The target was a YlxR domain-containing protein from Actinomycetes.

Target sequence: MATTSHVPERTCVGCRGRAPRAQLLRLVTTQGGELAVDVRAVAPGRGAWIHPDPECLALAERRNAFGRALRVSGSPDATPVRQWLDRDAGGS

Starting nanobody, numbered sequentially along the chain: QVQLVESGGALVQPGGSLRLSCAASGFAGSMVAYRWYRQAPGKEREWVAAIWEHTQRTTYEDSVKGRFTISRDDARNTVYLQMNSLKPEDTAVYYCAAMSLQLEEKQYIAWFSDHWGQGTQVTVSS

Co-folded model of the target and the binder:
């Protein structure tokens, strides 16, 4: 019998740290190959989890972690997610 | 419900310094970032600085880079804006804002919510 965590946790694909699921964004791919935030978060396991932080997004992009986690070829376009995260930090 | 309370606004001479504080309480979700905005009379509210909760990365609007520093005291849930080399153009009401990641109680829906303080007046007069 293995010791089981009582807190549902996921690994951030950017920094590779573990965090409670409630602190992470779930990302999925669209049919056009772009990353999108899965605001419904209904079914873990097909998405990639990431801290809502531009540095974690940048790390995941540099390592192509999204392609591996989402089982798609190439590097999904993260621009929509970056814009969602950076809208207040990049000025108007 | 998240509440933000700013303090530290004052009248200062050009070249002076001020430190603004923003105390946060009442969290129901995960805080993502804290931001400072300002609004001068007759102007639109503009972004000044941000600090991200997870990495503590900071970013600044170009006109305040090198003069203003945003920082956070994790233990007190308080965000600061240290303002140095103040100019008359910095005169404004300064607002603290927070972006939180909210989850529905059923955990099916996530969204970002913005929370705002009441503002604190900074006046830099020659």
């Amino acid at each position: 019998m293995a010791t089981t965590s009582h807190v549902p946790e996921r690994t951030c694909v950017g920094c590779r740290g573990r965090a409670p699921r409630a602190q992470l964004l779930r990302l999925v791919t669209t049919q056009g190959g772009e990353l999108a935030v899965d605001v419904r978060a209904v079914a873990p396991g097909r998405g990639a989890w990431i801290h809502p932080d531009p540095e974690c997004l940048a790390l995941a992009e540099r390592r192509n972690a999204f392609g591996r986690a989402l089982r798609v070829s190439g590097s999904p376009d993260a621009t929509p997610v970056r814009q969602w995260l950076d809208r207040d930090a990049g000025g108007s | 419900q998240v509440q933000l309370v700013e303090s530290g606004g004052a009248l200062v001479q050009p070249g002076g310094s001020l430190r603004l504080s923003c105390a946060a309480s009442g969290f129901a979700g995960s805080m993502v970032a804290y931001r400072w905005y300002r609004q001068a009379p007759g102007k639109e509210r503009e972004w000044v600085a941000a600090i991200w909760e997870h990495t503590q990365r900071t970013t600044y609007e170009d006109s305040v880079k090198g003069r203003f520093t945003i920082s956070r005291d994790d233990a007190r849930n308080t965000v600061y804006l240290q303002m140095n080399s103040l100019k008359p153009e910095d005169t404004a009401v300064y607002y603290c804002a927070a972006m939180s990641l909210q989850l529905e109680e059923k955990q099916y829906i996530a969204w970002f919510s913005d929370h705002w303080g009441q503002g604190t007046q900074v006046t830099v007069s020659s």

All structures and binding effects described here were computed, not measured, and may not hold in an experiment.

## Variant 1: A50L/A110T

A50L/A110T outperformed the starting nanobody in silico and became the template, the design to which further edits were applied. Position 50 in CDR2 had no consistent target contact as either alanine or leucine. In CDR3, A110 had shared a backbone hydrogen bond with target V39, whereas T110 only grazed that residue. Framework W47 also lost contact with target A89, so the contacts did not explain the gain.

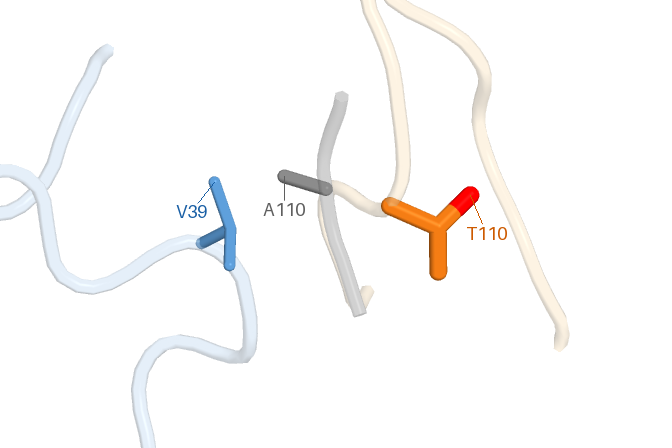
A110T beside target V39, with the old side chain in gray, the new one in orange and the target in blue. In every panel, a dashed line is a polar contact in that particular model; the text goes by what most predictions agree on, which may be fewer bonds.

## Variant 2: H54G/T55H

H54G/T55H was predicted to bind far more weakly and was dropped. In the template's CDR2, H54 hydrogen-bonded to target H51 and lay against H51 and D53, while T55 bonded to target D53 through both backbone and side chain. The variant could not be placed reliably, plausibly because it disrupted this polar network.

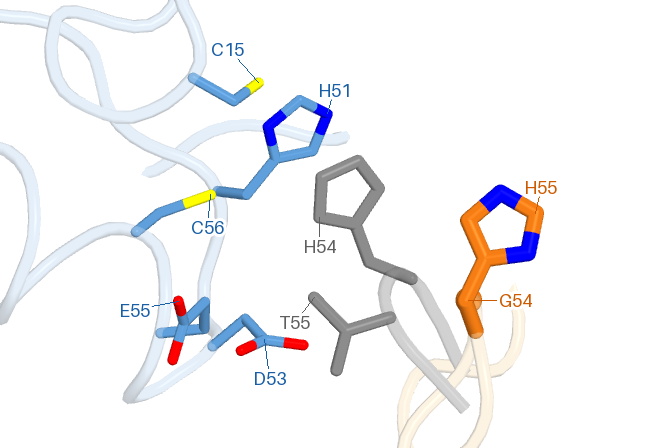
H54G/T55H overlaid on the template's pose, near target H51, D53 and E55.

## Variant 3: T55V/I109L

T55V/I109L gave a large predicted loss and no dependable binding pose. Valine resembles threonine in shape but lacks the hydroxyl with which T55 could bond to target D53. That was the likelier cause, since I109 in CDR3 only brushed target L25, V39 and R40, although the edits were not separated.

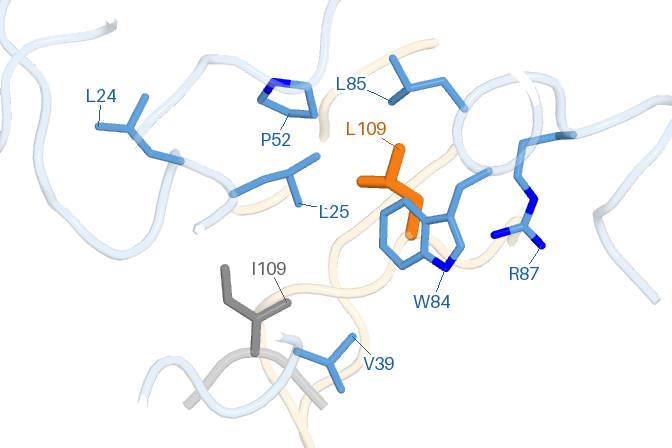
I109L superimposed on the template's pose, with target residues including L25, V39 and W84.

## Variant 4: M99R/T110V

With M99R/T110V, predicted affinity was higher, and both edits joined the template. M99 in CDR3 had rested against target R87, whereas the positively charged R99 formed a salt bridge with target D88. V110 regained the backbone hydrogen bond with target V39 and added nonpolar packing against it. Binder Y108 also gained contact with target R21 and A41, and F112 with target L85. Either edit could have supplied the benefit.

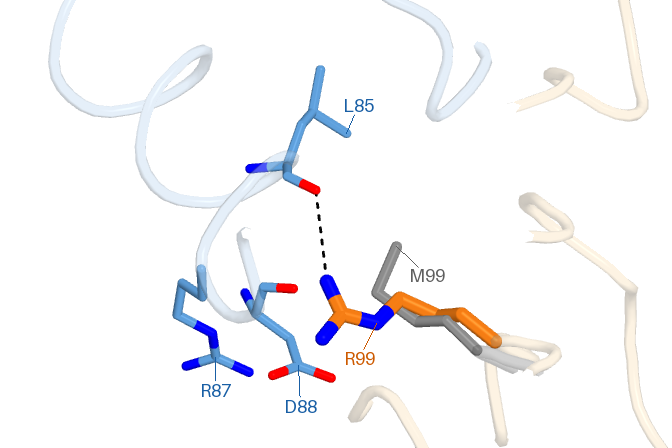
M99R beside target L85, R87 and D88.

## Variant 5: R57F

R57F underperformed the template by a wide margin in silico. R57 in CDR2 had both lain against target E55 and formed a salt bridge with it. Phenylalanine kept the contact but could not pair with the charge, and the pose shifted, bringing binder W52 against target P52. This single edit suggested that bulk alone was not enough beside the acidic residue.

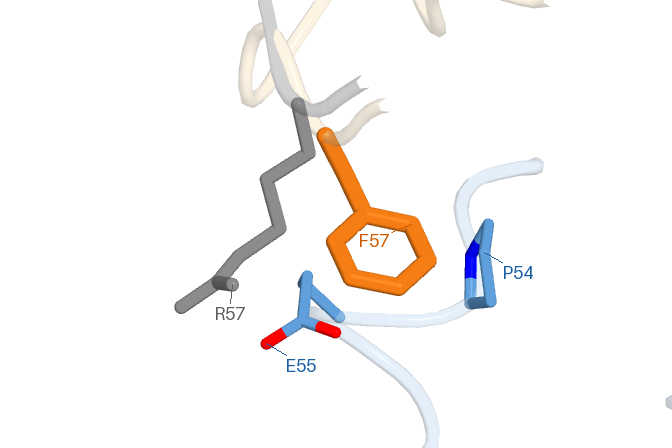
R57F next to target P54 and E55.

## Variant 6: Y108W/V110A

Predicted binding was weaker with Y108W/V110A, so the template stayed. W108 still lay against target R21 and A41 and reached W49, but lost the tyrosine's hydrogen bond to R21. A110 kept the backbone bond with target V39 while giving up valine's packing. The larger ring evidently did not compensate, though neither edit could be blamed individually.

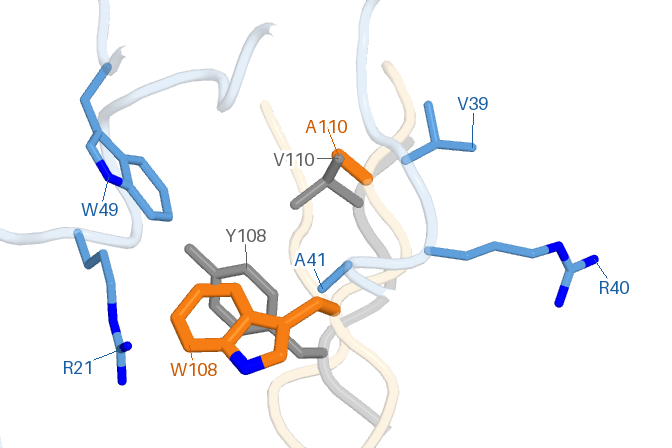
Y108W/V110A with target R21, V39, A41 and W49.

## Variant 7: H54R/V110G

H54R/V110G lowered predicted affinity sharply, and no trustworthy pose emerged. Arginine replaced the compact ring that had fitted against target H51 and D53. Glycine removed the side chain touching target V39 and may have loosened CDR3. Either change could have contributed.

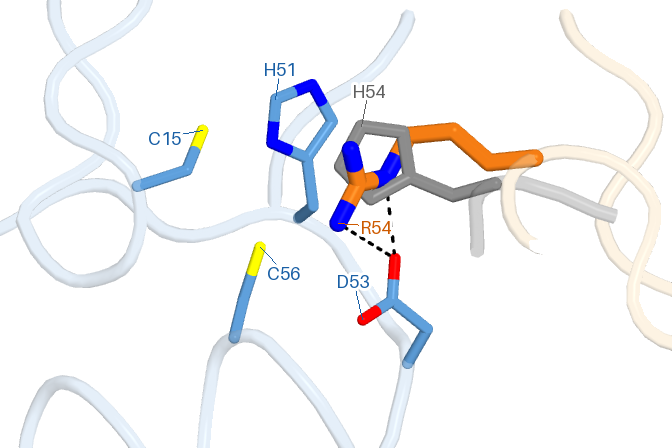
H54R among target C15, H51, D53 and C56.

## Variant 8: W52Y/F112Y

W52Y/F112Y was predicted to bind much more weakly. Y52 in CDR2 kept tryptophan's contacts with target D53 and P54 and added hydrogen bonds to target D86 and the L85 backbone. Y112 in CDR3 stayed against target W84, exchanged L85 for V39 and bonded to R87.

However, the pose shifted, V110 lost its backbone bond with target V39, and Y108 left target A41 while making new contacts with P8 and R21. The extra hydrogen bonds apparently came at the expense of the overall fit.

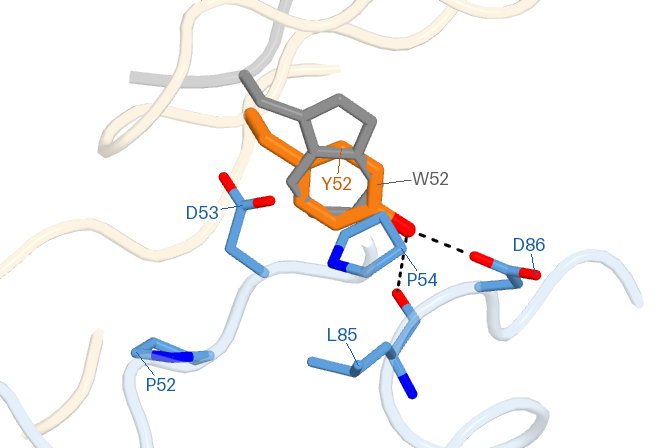
W52Y with target D53, P54, L85 and D86.

## Variant 9: V32Y/T55V

V32Y/T55V produced a steep predicted loss, leaving the binding geometry unresolved. V32 in CDR1 had sat against target P52, where tyrosine may have been too bulky. As in variant 3, V55 lacked a hydroxyl for target D53. The repeated result implicated the loss of threonine without isolating it.

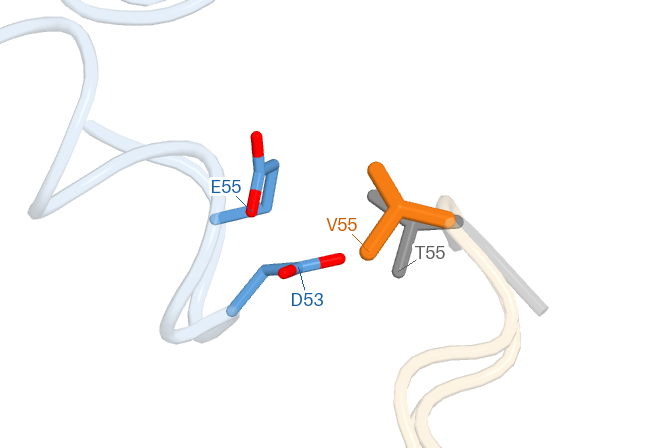
T55V beside target D53 and E55.

## Variant 10: R99Q/F112M

R99Q/F112M left predicted affinity about the same and was not kept. Q99 gave up the salt bridge with target D88 but bonded to the backbone of target L85 and touched R87. M112 retained target W84 while losing L85. Elsewhere, binder L101 reached target W84, and binder D114 formed a salt bridge with target R87. These gains and losses may have balanced out.

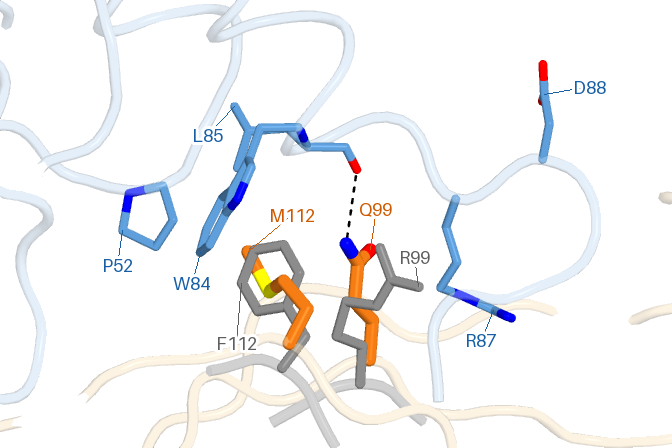
R99Q/F112M with target W84, L85, R87 and D88.

## Variant 11: Y108F

Y108F performed on a par with the template in silico, and tyrosine was retained. Phenylalanine preserved the packing against target R21 and A41 but lost the hydrogen bond to R21. The hydroxyl therefore seemed to add little, as often happens when water can satisfy the same polar groups.

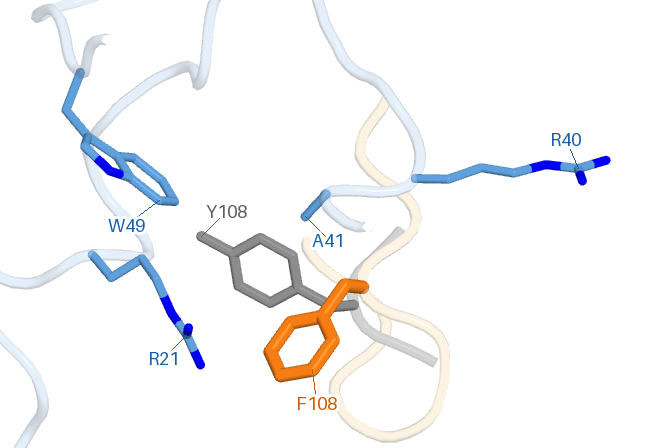
Y108F near target R21, R40, A41 and W49.

## Variant 12: W52I

Predicted binding was far weaker after W52I alone, and the variant had no reliable pose. The broad indole of W52 had covered target D53 and P54. A smaller side chain that branches close to the backbone probably could not reproduce that fit, despite being hydrophobic.

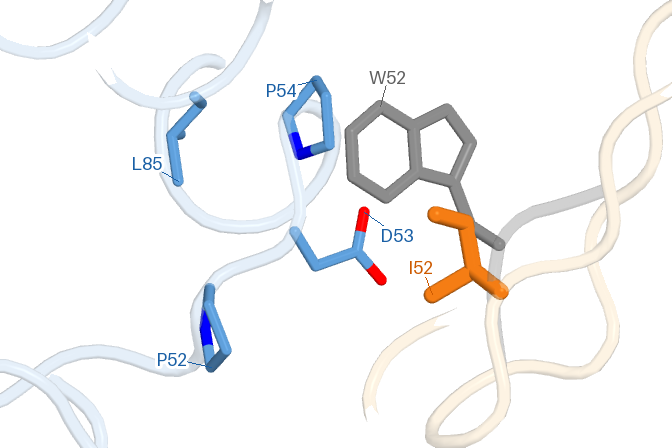
W52I near target P52, D53, P54 and L85.

## Variant 13: R35A/R57K

R35A/R57K underperformed in silico. K57 preserved both the packing and the salt bridge with target E55. R35 in CDR1 had only skimmed target D88, and A35 made no lasting contact, while binder L101 lost its contact with target Q23. These modest changes did not clearly explain the loss or show which edit caused it.

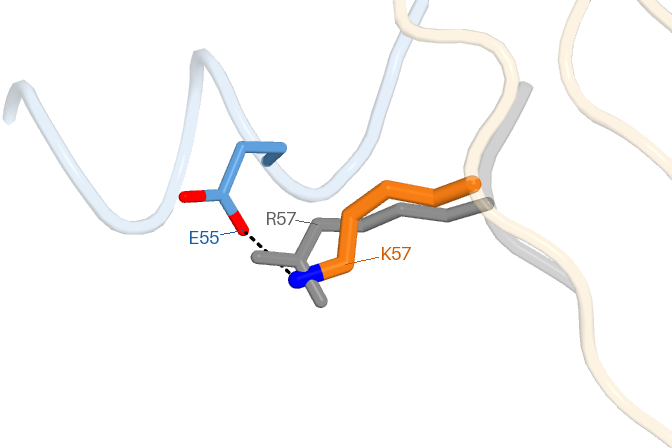
R57K beside target E55.

## Variant 14: Y108E

Y108E made no appreciable difference to predicted binding and was not carried forward. Glutamate replaced the ring's packing against target R21 and A41, and its hydrogen bond, with a salt bridge to R21. Binder S30 also gained a bond to the backbone of target A22. Charge pairing thus seemed a workable substitute for aromatic packing here.

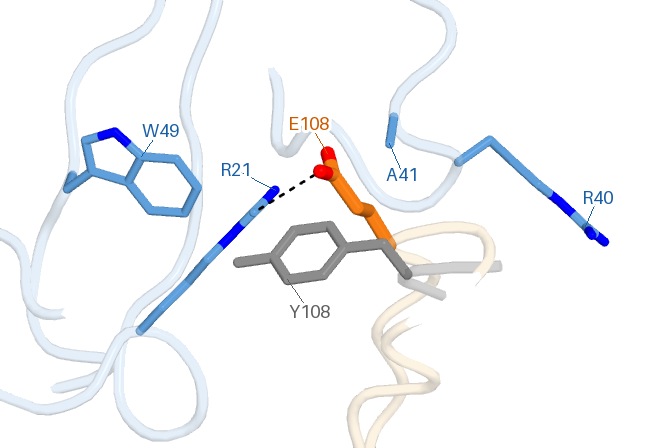
Y108E with target R21, R40, A41 and W49.

## Variant 15: S30L/D114K

For S30L/D114K, predicted affinity was lower. In CDR3, D114 had sat near the like charge of target D88, and K114 turned that into a salt bridge. In CDR1, L30 touched target Q23 just as serine had. However, binder L101 lost its packing against target Q23 and L25, which may have outweighed the better charge match.

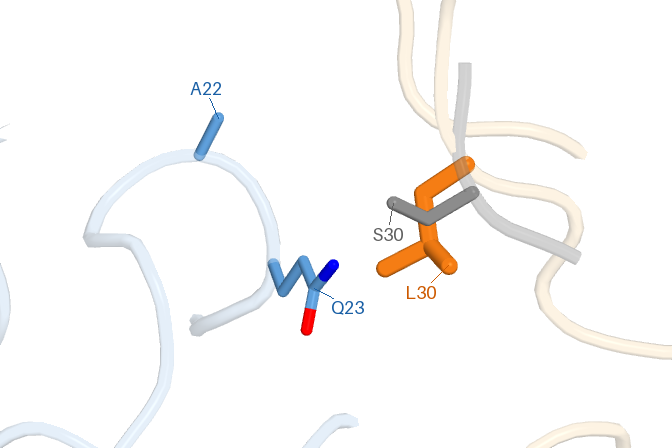
S30L next to target A22 and Q23.

## Variant 16: H54R

On its own, H54R caused a large predicted loss. R54 still bonded to target H51 and lay against H51 and D53, but the neighboring binder T55 lost its backbone hydrogen bond to target D53. New contacts from binder D114 and W116 to target A89 did not make up for it. The longer side chain may have unsettled CDR2, and this edit could have sufficed to explain variant 7.

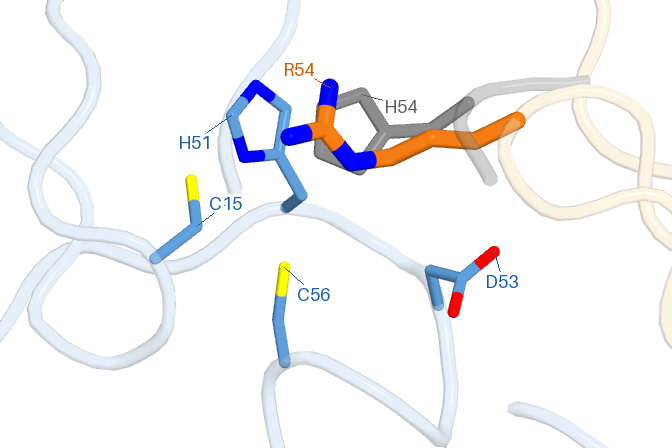
H54R beside target C15, H51, D53 and C56.

## Variant 17: F112L

F112L was predicted to bind more tightly and became the new template. Phenylalanine had contacted target W84 and L85, whereas leucine contacted only W84. The smaller, more flexible side chain may have settled more easily against this helix, but the contacts alone did not account for the gain.

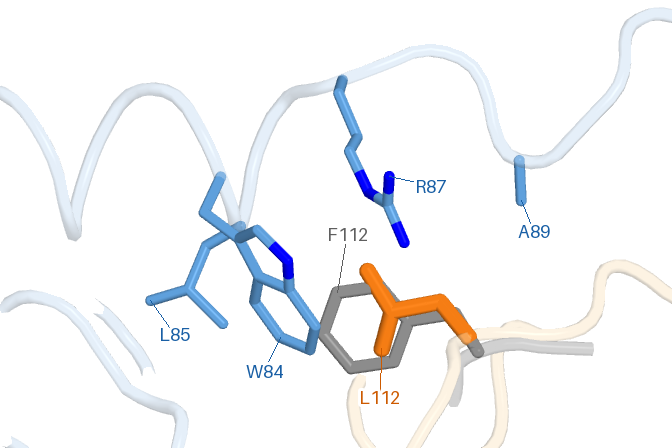
F112L with target W84, L85, R87 and A89.

## Variant 18: W52L/I109L

W52L/I109L underperformed the new template in silico. L52 still touched target D53 and P54, L109 made fuller contact with target V39 and R40 than isoleucine had, and binder Y108 also reached R40. Losing the broad indole was a plausible cause. The drop was milder than with W52I, perhaps because of leucine's shape, the accompanying edit or the changed template.

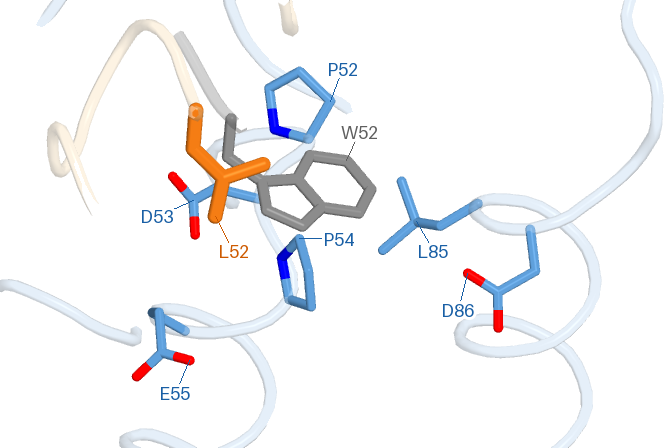
W52L among target residues including D53, P54 and L85.

## Variant 19: W52P/R99L

W52P/R99L gave much weaker predicted binding, with no credible pose, and was discarded. Proline removed the ring covering target D53 and P54 and may have distorted the CDR2 backbone. In this template, R99 hydrogen-bonded to the backbone of target L85 and R87, which a leucine side chain cannot do.

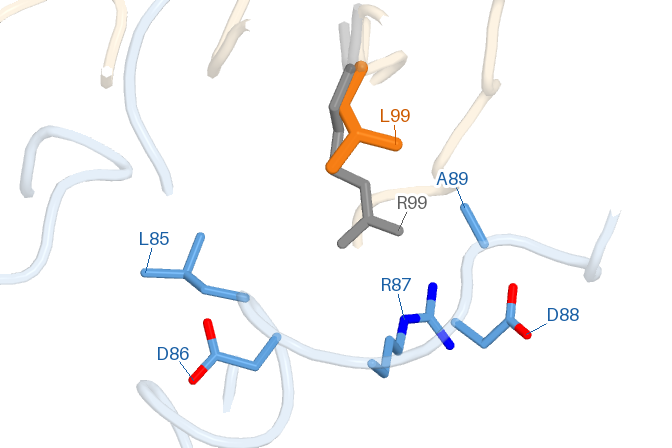
W52P/R99L overlaid on the template's pose, showing R99L near target L85, R87 and D88.

## The final design and what the predictions favor

The best design was variant 17, which carried A50L/M99R/A110V/F112L relative to the start. It was predicted to bind far more tightly than the starting nanobody, with moderate confidence in the modelled interface.

Final sequence: QVQLVESGGALVQPGGSLRLSCAASGFAGSMVAYRWYRQAPGKEREWVALIWEHTQRTTYEDSVKGRFTISRDDARNTVYLQMNSLKPEDTAVYYCAARSLQLEEKQYIVWLSDHWGQGTQVTVSS

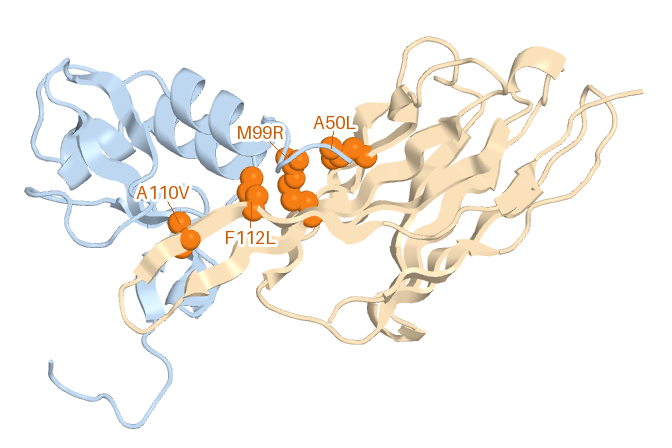
The final complex, with the target in pale blue, the binder in pale orange and side chains that differ from the start as orange spheres.

The predictions favor a CDR2 closely matched to the target stretch from H51 to E55. That means a broad tryptophan at binder position 52 over target D53 and P54, a compact histidine at 54 against H51, a hydrogen-bonding threonine at 55 for D53, and a positive charge at 57 for E55. Single edits supported W52, H54 and R57, while the case for T55 rested on paired edits.

In CDR3, they favor leucine over phenylalanine at 112, against target W84. Paired edits also point to valine at 110, combining packing and a backbone bond with target V39, and a long hydrogen-bond donor at 99, near target L85 to D88. Position 108 was more forgiving, accepting tyrosine, phenylalanine or glutamate beside target R21.

The predictions argue against shrinking W52, replacing H54 with arginine, removing the T55 hydroxyl or trading the charge at 57 for a hydrophobic ring. They also disfavor adding hydrogen bonds or salt bridges at the cost of existing contacts, such as those of binder L101 with target L25 and binder V110 with target V39.